# Antibody Fv mutants against a DinB-like protein

The target was a DinB-like domain-containing protein from Acidobacteriota.

Target sequence: MKVMSDIPTLLERYRRGAELLAVVLTGVFGEEEEFALAPGKWSIRQIVAHLADAELVGAHRFRQVIAEDDPTLIAYDQDRWTANLDYARRKPKQSLETFRRIRAENYELLKALPETAFARAGNHSERGRVTLGELLEEYAGHAESHARRLQEIREEYKRAKGKK

Starting Fv, numbered sequentially along each chain: VH: EVQLVQSGAEVKKPGSSVKVSCKASGGTFTDYTISWVRQAPGQGLEWMGGINLMFRIINYAQKFQGRVTITADESTSTAYMELSSLRSEDTAVYYCARRPLLLMRSKKDDHSWGQGTLVTVSS VL: NFMLTQPHSVSESPGKTVTISCTRSSGSILVGAVYWYQQRPGSAPTTVIYRDTRRPSGVPDRFSGSIDSSSNSASLTISGLKTEDEADYYCQSSDFLNKYYVFGGGTKLTVL

Modelled complex:
């Protein structure tokens, strides 16, 4: 049996994440940018800012695992970043563009690798050993999960606005 | 405190089906994977399949492909495993177990097992 | 499609150290993270090591996990053995994208 690798599929999912987010965010402006499903939940603005910063962290982790032997991958506190990096003032169009450009650069780096490279690993400070393939899957899924959340927020915004 | 609570023991006839539930508390339901594992009397642990709730991906062990169905209901934080065409060798304790996704952080211990559900298949 | 081989049984005296091996039959042991589970008679398993080396809350630091890529194996080491450590121990690993999981056959630890 030929060893079936999902790496090409994961790479395509990863690449399409920016397109998916652009579609979901089409037409978002003004008041909708601040909308959240409930008090204490992230708004659209905050989610898109988080996606950009998470992608920046991912860019560093991908490079560490590719270039170094058993690197330490540092955990970060998403809620503290949201609060202390002032996501409430980030511009969603700028955040989406940052995400898109970082992901495009990461995609070029990853697609050039032989499939065996995706078994390379680092040591996540909280999770333990993590392979490059696991990182790729998690980052691809992360964008998809937030895209579904953004769609849910937009649907609720339309419902709430319709009840004026 | 994270807990997985499973449905009660069942006695089934050959050829029937069983559906076991696994209710999760603590943490955000979609931040985990849930696996189904069985243990026949006097035997070791055997992986049946699992569900990745965030990515909405379900995988089954080849041995059970076509007989097992894994589902989840996010609104009740409950996962289900249904095994059809039961045979006497399907008599076992069935466990659910969960583990966190790599990028997600839970406030509590992320690695827990349900208490087990005894399924007895006899005529 | 691989197997994980464990010794059928091991025994050791209280206060001593035991190591339980888990050898992968094909593909590198590094491909899938290794988990270790403890199961006392009549009880559900509990996780004692996750992702090769990590301990969940409440698991004493005398439990440790390690990987030896040269022998293509993982190990669970229990130091300062106590009678309560008497249990069955299972290793588990996966393919590199976590699509399927395999348990080792289990090791009965006797503390005498």
């Amino acid at each position: 049996m030929k060893v079936m690798s999902d790496i090409p599929t994961l790479l395509e999912r990863y690449r399409r994440g920016a397109e998916l987010l652009a579609v979901v965010l089409t037409g978002v402006f003004g008041e909708e940018e601040e909308f959240a499903l409930a008090p204490g939940k992230w708004s659209i603005r905050q989610i898109v800012a988080h996606l950009a910063d998470a992608e920046l962290v991912g860019a560093h982790r991908f490079r560490q695992v590719i270039a170094e032997d058993d690197p330490t991958l540092i955990a970060y506190d998403q809620d503290r970043w949201t609060a202390n990096l002032d996501y409430a003032r980030r511009k969603p169009k700028q955040s989406l563009e940052t995400f898109r450009r970082i992901r495009a650069e990461n995609y070029e780096l990853l697609k050039a690798l032989p499939e065996t490279a995706f078994a390379r690993a680092g040591n996540h400070s909280e999770r333990g050993r993590v392979t490059l393939g696991e990182l790729l899957e998690e980052y691809a899924g992360h964008a998809e999960s937030h895209a579904r959340r953004l769609q849910e927020i937009r649907e609720e915004y339309k419902r709430a606005k319709g009840k004026k | 405190e994270v807990q997985l609570v499973q449905s009660g023991a069942e006695v089934k006839k050959p050829g029937s089906s069983v559906k076991v539930s696994c209710k999760a508390s603590g943490g955000t339901f979609t931040d985990y994977t849930i696996s189904w594992v069985r243990q026949a009397p006097g035997q070791g642990l055997e992986w049946m399949g699992g569900i990745n709730l965030m990515f909405r991906i379900i995988n089954y062990a080849q041995k059970f492909q076509g007989r097992v169905t894994i589902t989840a209901d996010e609104s009740t934080s409950t996962a289900y495993m249904e095994l059809s065409s039961l045979r006497s060798e399907d008599t076992a304790v069935y466990y659910c177990a969960r583990r966190p996704l790599l990028l997600m952080r839970s406030k509590k211990d992320d690695h827990s097992w349900g208490q087990g559900t005894l399924v007895t298949v006899s005529s | 499609n691989f197997m994980l081989t464990q010794p059928h049984s091991v025994s050791e005296s209280p206060g001593k150290t035991v190591t339980i091996s888990c050898t992968r039959s094909s593909g590198s042991i590094l491909v899938g993270a290794v988990y270790w589970y403890q199961q006392r008679p009549g009880s559900a398993p509990t996780t004692v090591i996750y992702r090769d080396t990590r301990r969940p809350s409440g698991v004493p630091d005398r439990f440790s996990g390690s990987i030896d890529s040269s022998s293509n194996s993982a190990s669970l080491t229990i130091s300062g053995l106590k009678t309560e450590d008497e249990a069955d121990y299972y290793c588990q690993s996966s393919d590199f994208l976590n699509k399927y999981y395999v348990f080792g056959g289990g090791t009965k630890l006797t503390v005498l």

All structures and binding outcomes here were predicted by computation, and none was measured.

## Mutant 1

Light-chain L30Q + R54S + F96V was inferior by the score to the starting design, which remained the baseline. L30 had lain against target R129, R54 had hydrogen-bonded to the target's S125 backbone, and F96 had covered target I7. The mutant could not be placed reliably, and the loss could not be assigned to any one edit.

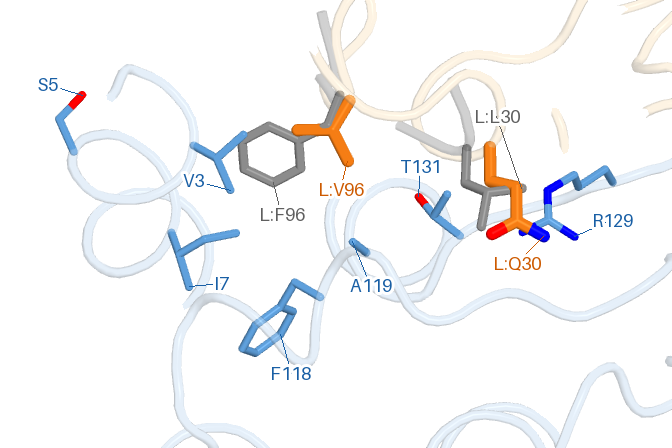
Light-chain F96V and L30Q are shown near target I7, F118 and R129, with old side chains gray, new ones orange and target residues blue. Here and below, any dashes link polar atoms that lie close in one sampled model; the text counts only contacts that most of the models share.

## Mutant 2

With light-chain F96E, the Fv was expected to be a weaker binder, so the baseline stood. No dependable pose emerged, but a carboxylate was probably a poor substitute for a nonpolar ring beside target I7.

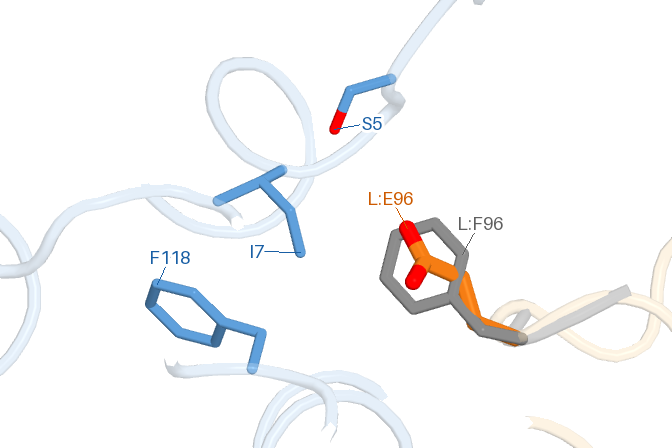
Light-chain F96E is laid onto the baseline pose beside target S5, I7 and F118.

## Mutant 3

Heavy-chain R56K + R105L was inferior by the score and was dropped. R56 had rested against target R148 despite their like charges, while R105 had only grazed target Y76 and R127. The mutant's placement was uncertain, leaving the cause unresolved.

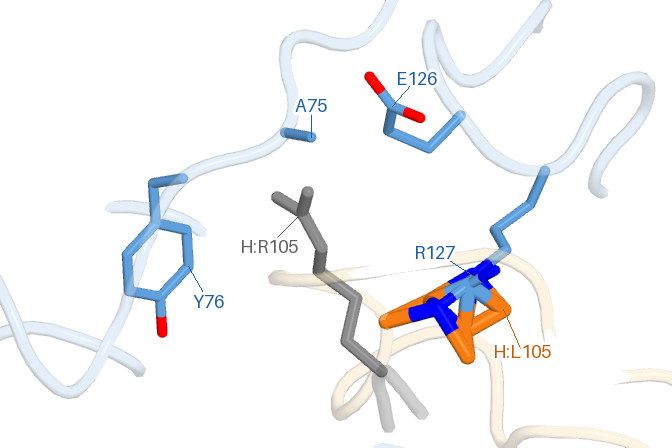
Heavy-chain R105L is shown near target Y76, E126 and R127.

## Mutant 4

Heavy-chain F55S was expected to give a far stronger binder and became the baseline. In CDR-H2, the phenylalanine had pressed against the target helix at E137, E138 and G141, whereas the serine made a backbone hydrogen bond to target R13. Heavy-chain I57 and L101 gained packing against target S5 and E138, respectively, and light-chain F96 left target I7. Removing a bulky ring from this acidic surface probably let the Fv settle more comfortably.

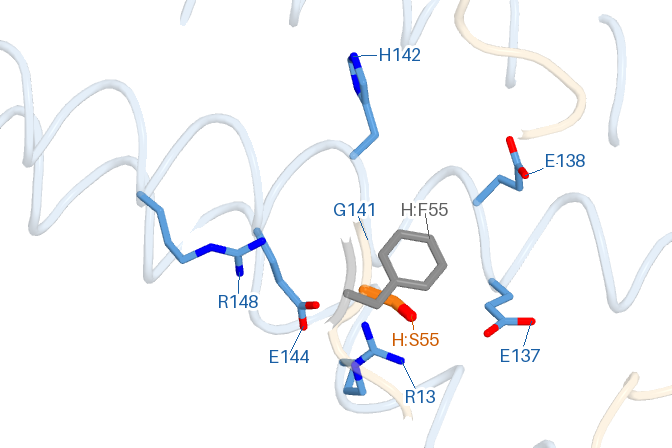
Heavy-chain F55S is shown among target R13, E137, E138 and G141.

## Mutant 5

By the score, heavy-chain S55A was about level with the baseline, and serine stayed. Alanine preserved the backbone hydrogen bond to target R13. The serine hydroxyl therefore seemed dispensable, suggesting that the earlier gain came from losing the ring.

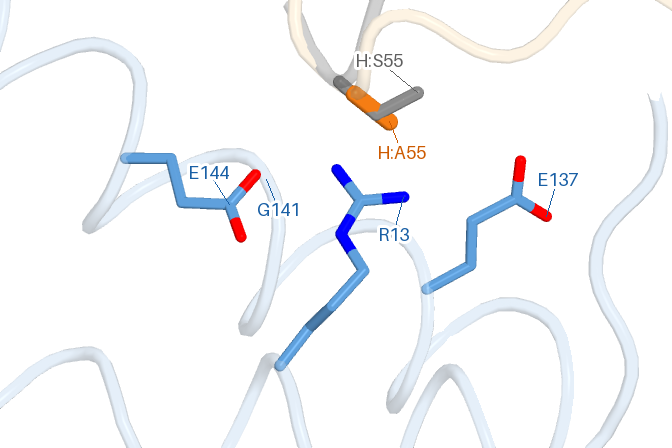
Heavy-chain S55A is shown beside target R13, E137, G141 and E144.

## Mutant 6

Light-chain R51D + D52Y yielded a predicted weaker binder and was not kept. D51 still hydrogen-bonded to the target's R129 backbone but could not replace arginine's salt bridge to target E134. Y52 only brushed target R129, where D52 had packed, and light-chain N98 lost its packing against target E134. Reversing the charge near that glutamate was a plausible cost, although neither edit was tested alone.

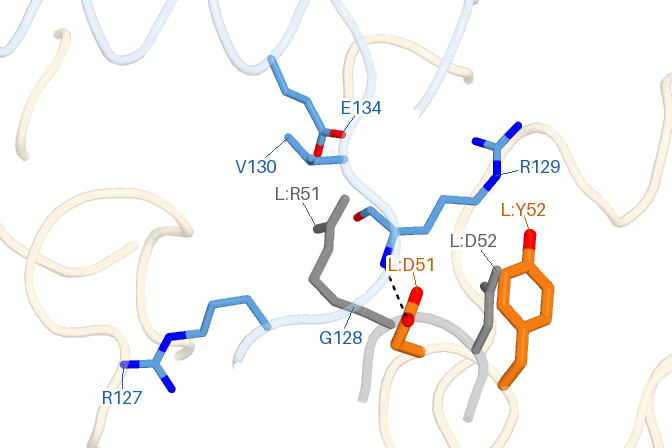
Light-chain R51D + D52Y is shown with target G128, R129 and E134.

## Mutant 7

Light-chain R54K + F96L was superior by the score, and both edits entered the baseline. K54 retained contact with target G128 and the S125 backbone but gave up a hydrogen bond to the target's H124 backbone. L96 occupied the nonpolar patch at target F118 and A119, where F96 had come to rest. Heavy-chain S55 lost its bond to target R13, and heavy-chain I57 also loosened. These contacts did not explain the gain or reveal which edit supplied it.

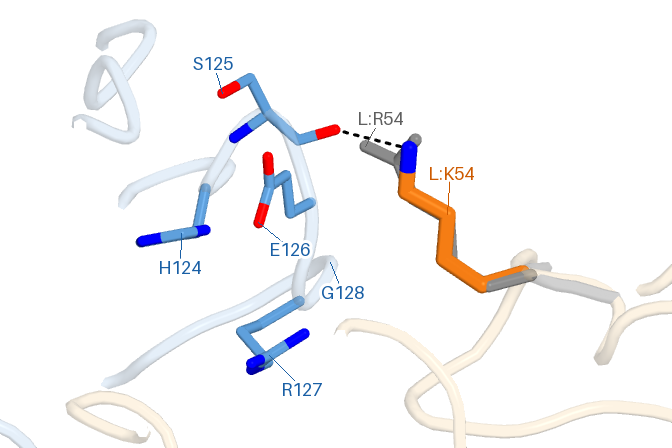
Light-chain R54K is shown beside target H124, S125 and G128.

## Mutant 8

Heavy-chain L101R + K108E with light-chain K54S was expected to be a weaker binder, leaving the baseline unchanged. R101 formed a salt bridge with target E138, but heavy-chain L103 lost its backbone hydrogen bonds to target Q78 and E138. E108 lacked lysine's backbone bond to target R127, and S54 no longer reached target S125. Together, these losses may have outweighed the new ion pair.

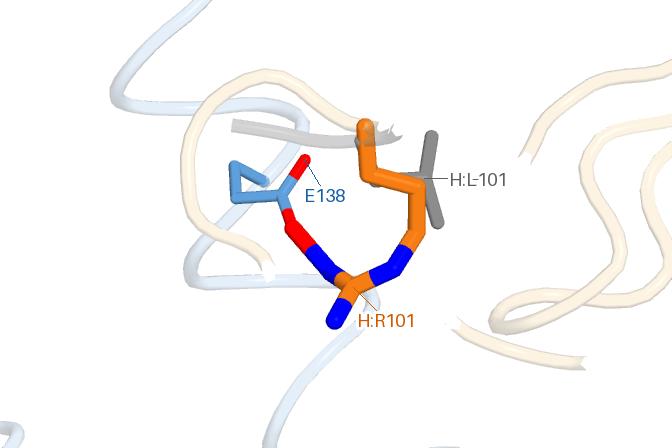
Heavy-chain L101R is shown next to target E138.

## Mutant 9

Heavy-chain S55N left predicted binding essentially unchanged and was not adopted. Like serine, asparagine only skimmed the target around R13, G141 and R148, while contacts elsewhere shifted in both directions. The position appeared tolerant of modestly sized side chains.

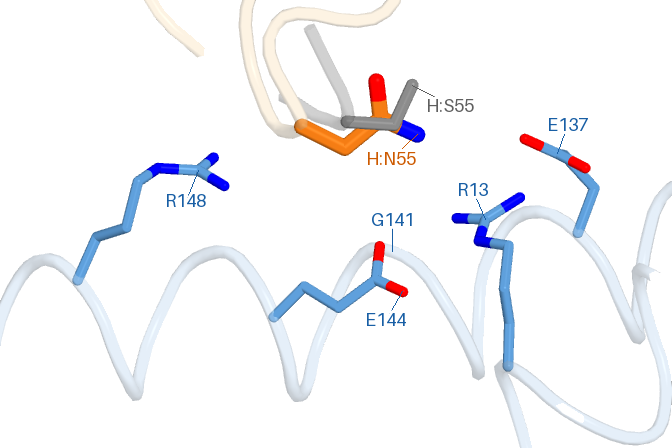
Heavy-chain S55N is shown near target R13, E137, G141 and R148.

## Mutant 10

Combining heavy-chain M54Q + L103Y with light-chain K54R gave a mutant inferior by the score, which was set aside. Q54 exchanged packing against target E138 and H142 for S145. Y103 kept a backbone bond to target E138 but lost the one to Q78, along with leucine's packing against target E138, Y139 and H142. Light-chain R54 regained the bond to the target's H124 backbone. Poorer fit along the helix was a likely cause, though no edit was isolated.

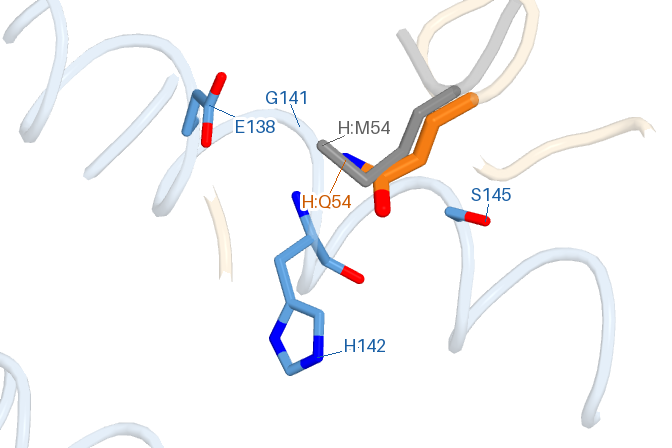
Heavy-chain M54Q is shown against target E138, G141, H142 and S145.

## Mutant 11

The heavy-chain D109N mutant was expected to be a stronger binder and took over as the baseline. Aspartate had made only glancing contact with target R127, and asparagine had no consistent partner. Nearby, heavy-chain P100 gained packing and M104 a backbone bond, both with target R127, while heavy-chain R105 moved from target W42 to D77. Removing the charge may have helped indirectly by rearranging CDR-H3, although some contacts were also lost.

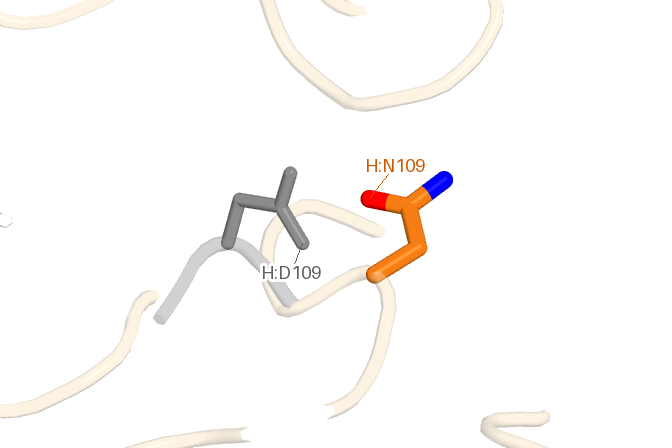
Heavy-chain D109N is shown with the old binder laid onto the new pose and no target residue close enough to draw.

## Mutant 12

Heavy-chain L103E + light-chain R51Y was far inferior by the score and was discarded. L103 had nestled against target E138 and Y139, and R51 had paired with target E134. No trustworthy pose was obtained, but adding a negative charge and removing a positive one probably both disfavored this acidic surface.

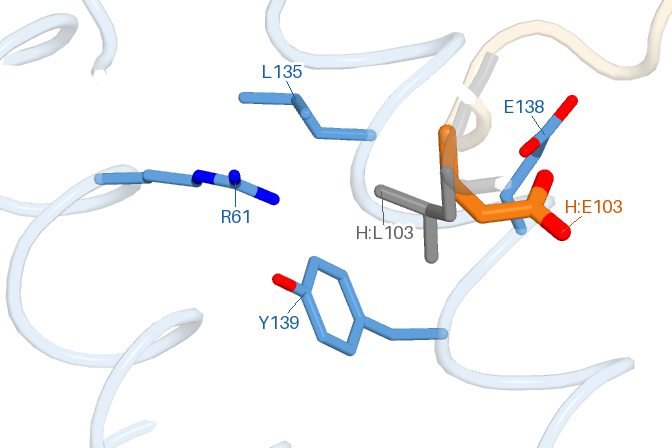
Heavy-chain L103E is laid onto the baseline pose among target R61, L135, E138 and Y139.

## Mutant 13

A far weaker binder was not the only possible result of changing CDR-H2, so the edits are best read together: heavy-chain M54F + I57T was far inferior by the score, and the baseline held. F54 kept contact with target H142 but traded E138 and G141 for S145. T57 lost isoleucine's faint contacts with target R13 and E137. A rigid ring may have followed the helix less well than methionine, but these modest shifts did not explain so large a drop.

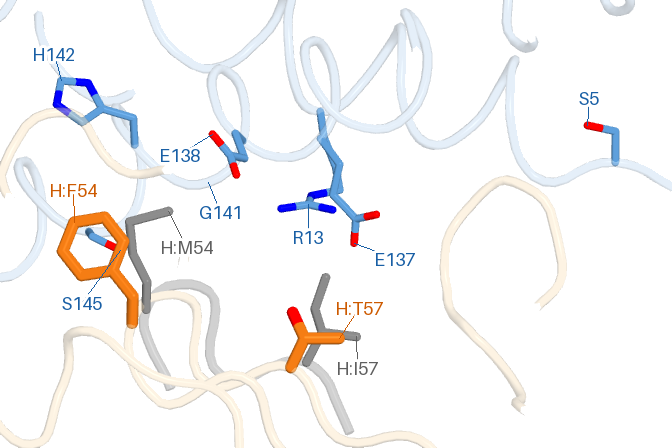
Heavy-chain M54F + I57T is shown with target R13, E137, G141, H142 and S145.

## Mutant 14

Heavy-chain L103M + M104A + S106T was superior by the score, and all three edits were carried forward. M103 kept leucine's contacts with target E138 and Y139, adding packing against H142 and a backbone bond to Q78. A104 preserved a backbone bond to target R127, and T106 and heavy-chain L102 each gained one. CDR-H3 seemed better seated, though the credit belonged to the set.

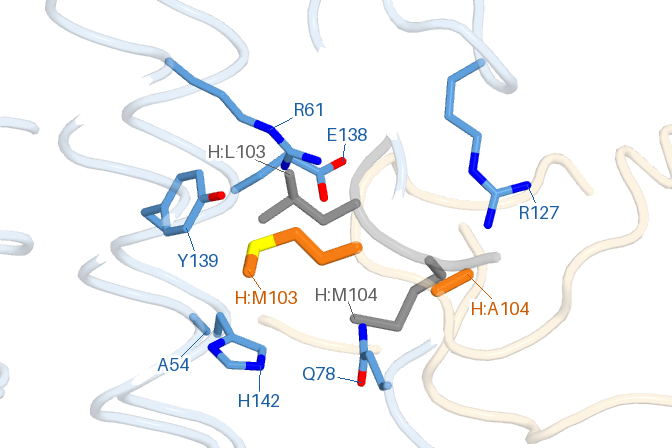
Heavy-chain L103M and M104A are shown among target Q78, R127, E138, Y139 and H142.

## Mutant 15

Heavy-chain L101H + N109D with light-chain Y100I was expected to be a weaker binder and was not retained. H101 kept leucine's contacts with target R127 and E138, and light-chain position 100 had no lasting target contact before or after. N109 had by now been hydrogen-bonding to target R127 and the E126 backbone, whereas D109 formed a salt bridge with that arginine. The result agreed with the earlier preference for asparagine without isolating it.

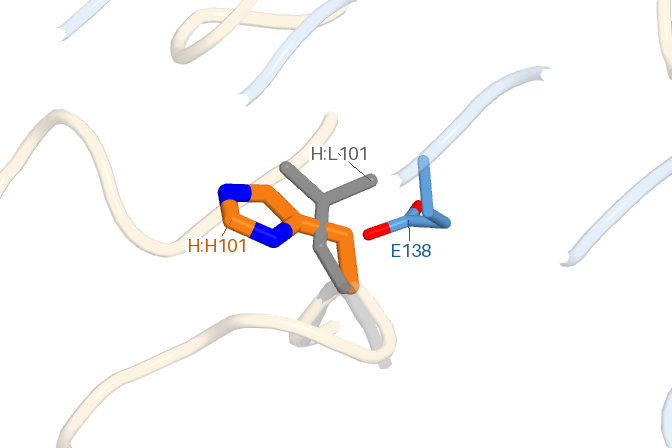
Heavy-chain L101H is shown beside target E138.

## The final design and what the predictions favored

Mutant 14 was the best design, expected to be a far stronger binder than the start. It carried heavy-chain F55S + L103M + M104A + S106T + D109N and light-chain R54K + F96L.

Final sequence: VH: EVQLVQSGAEVKKPGSSVKVSCKASGGTFTDYTISWVRQAPGQGLEWMGGINLMSRIINYAQKFQGRVTITADESTSTAYMELSSLRSEDTAVYYCARRPLLMARTKKNDHSWGQGTLVTVSS VL: NFMLTQPHSVSESPGKTVTISCTRSSGSILVGAVYWYQQRPGSAPTTVIYRDTKRPSGVPDRFSGSIDSSSNSASLTISGLKTEDEADYYCQSSDLLNKYYVFGGGTKLTVL

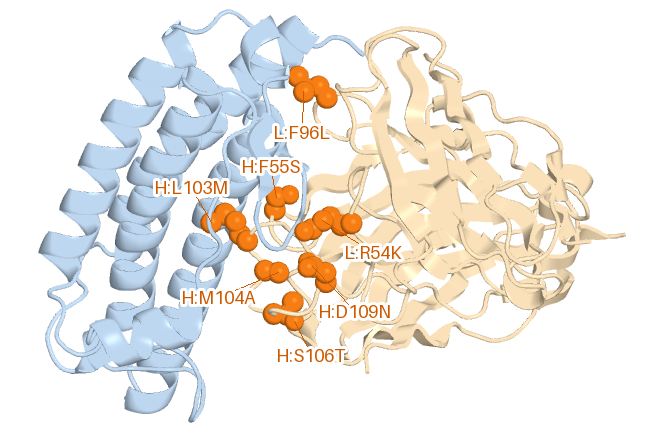
The final complex is shown with the target pale blue, the binder pale orange and side chains that differ from the start as orange spheres.

In the confidently modelled final interface, CDR-H3 held target R127 largely through backbone hydrogen bonds, while heavy-chain L101, L102, M103 and M54 lined the target helix between L135 and H142. The predictions favored nonpolar, nonaromatic side chains along this helix, with leucine or methionine at heavy-chain 103. They also favored light-chain R51 opposite target E134, leucine at light-chain 96 against target F118 and A119, and a long basic residue at light-chain 54 over target G128.

Single edits gave the clearest preferences: serine, alanine or asparagine over phenylalanine at heavy-chain 55, asparagine over aspartate at heavy-chain 109, and no glutamate at light-chain 96. Combined edits argued more tentatively against aromatic or strongly polar residues at heavy-chain 54 and 103, and against removing the positive charge at light-chain 51. Overall, the predictions favored preserving close packing and backbone hydrogen bonds over adding a salt bridge at their expense.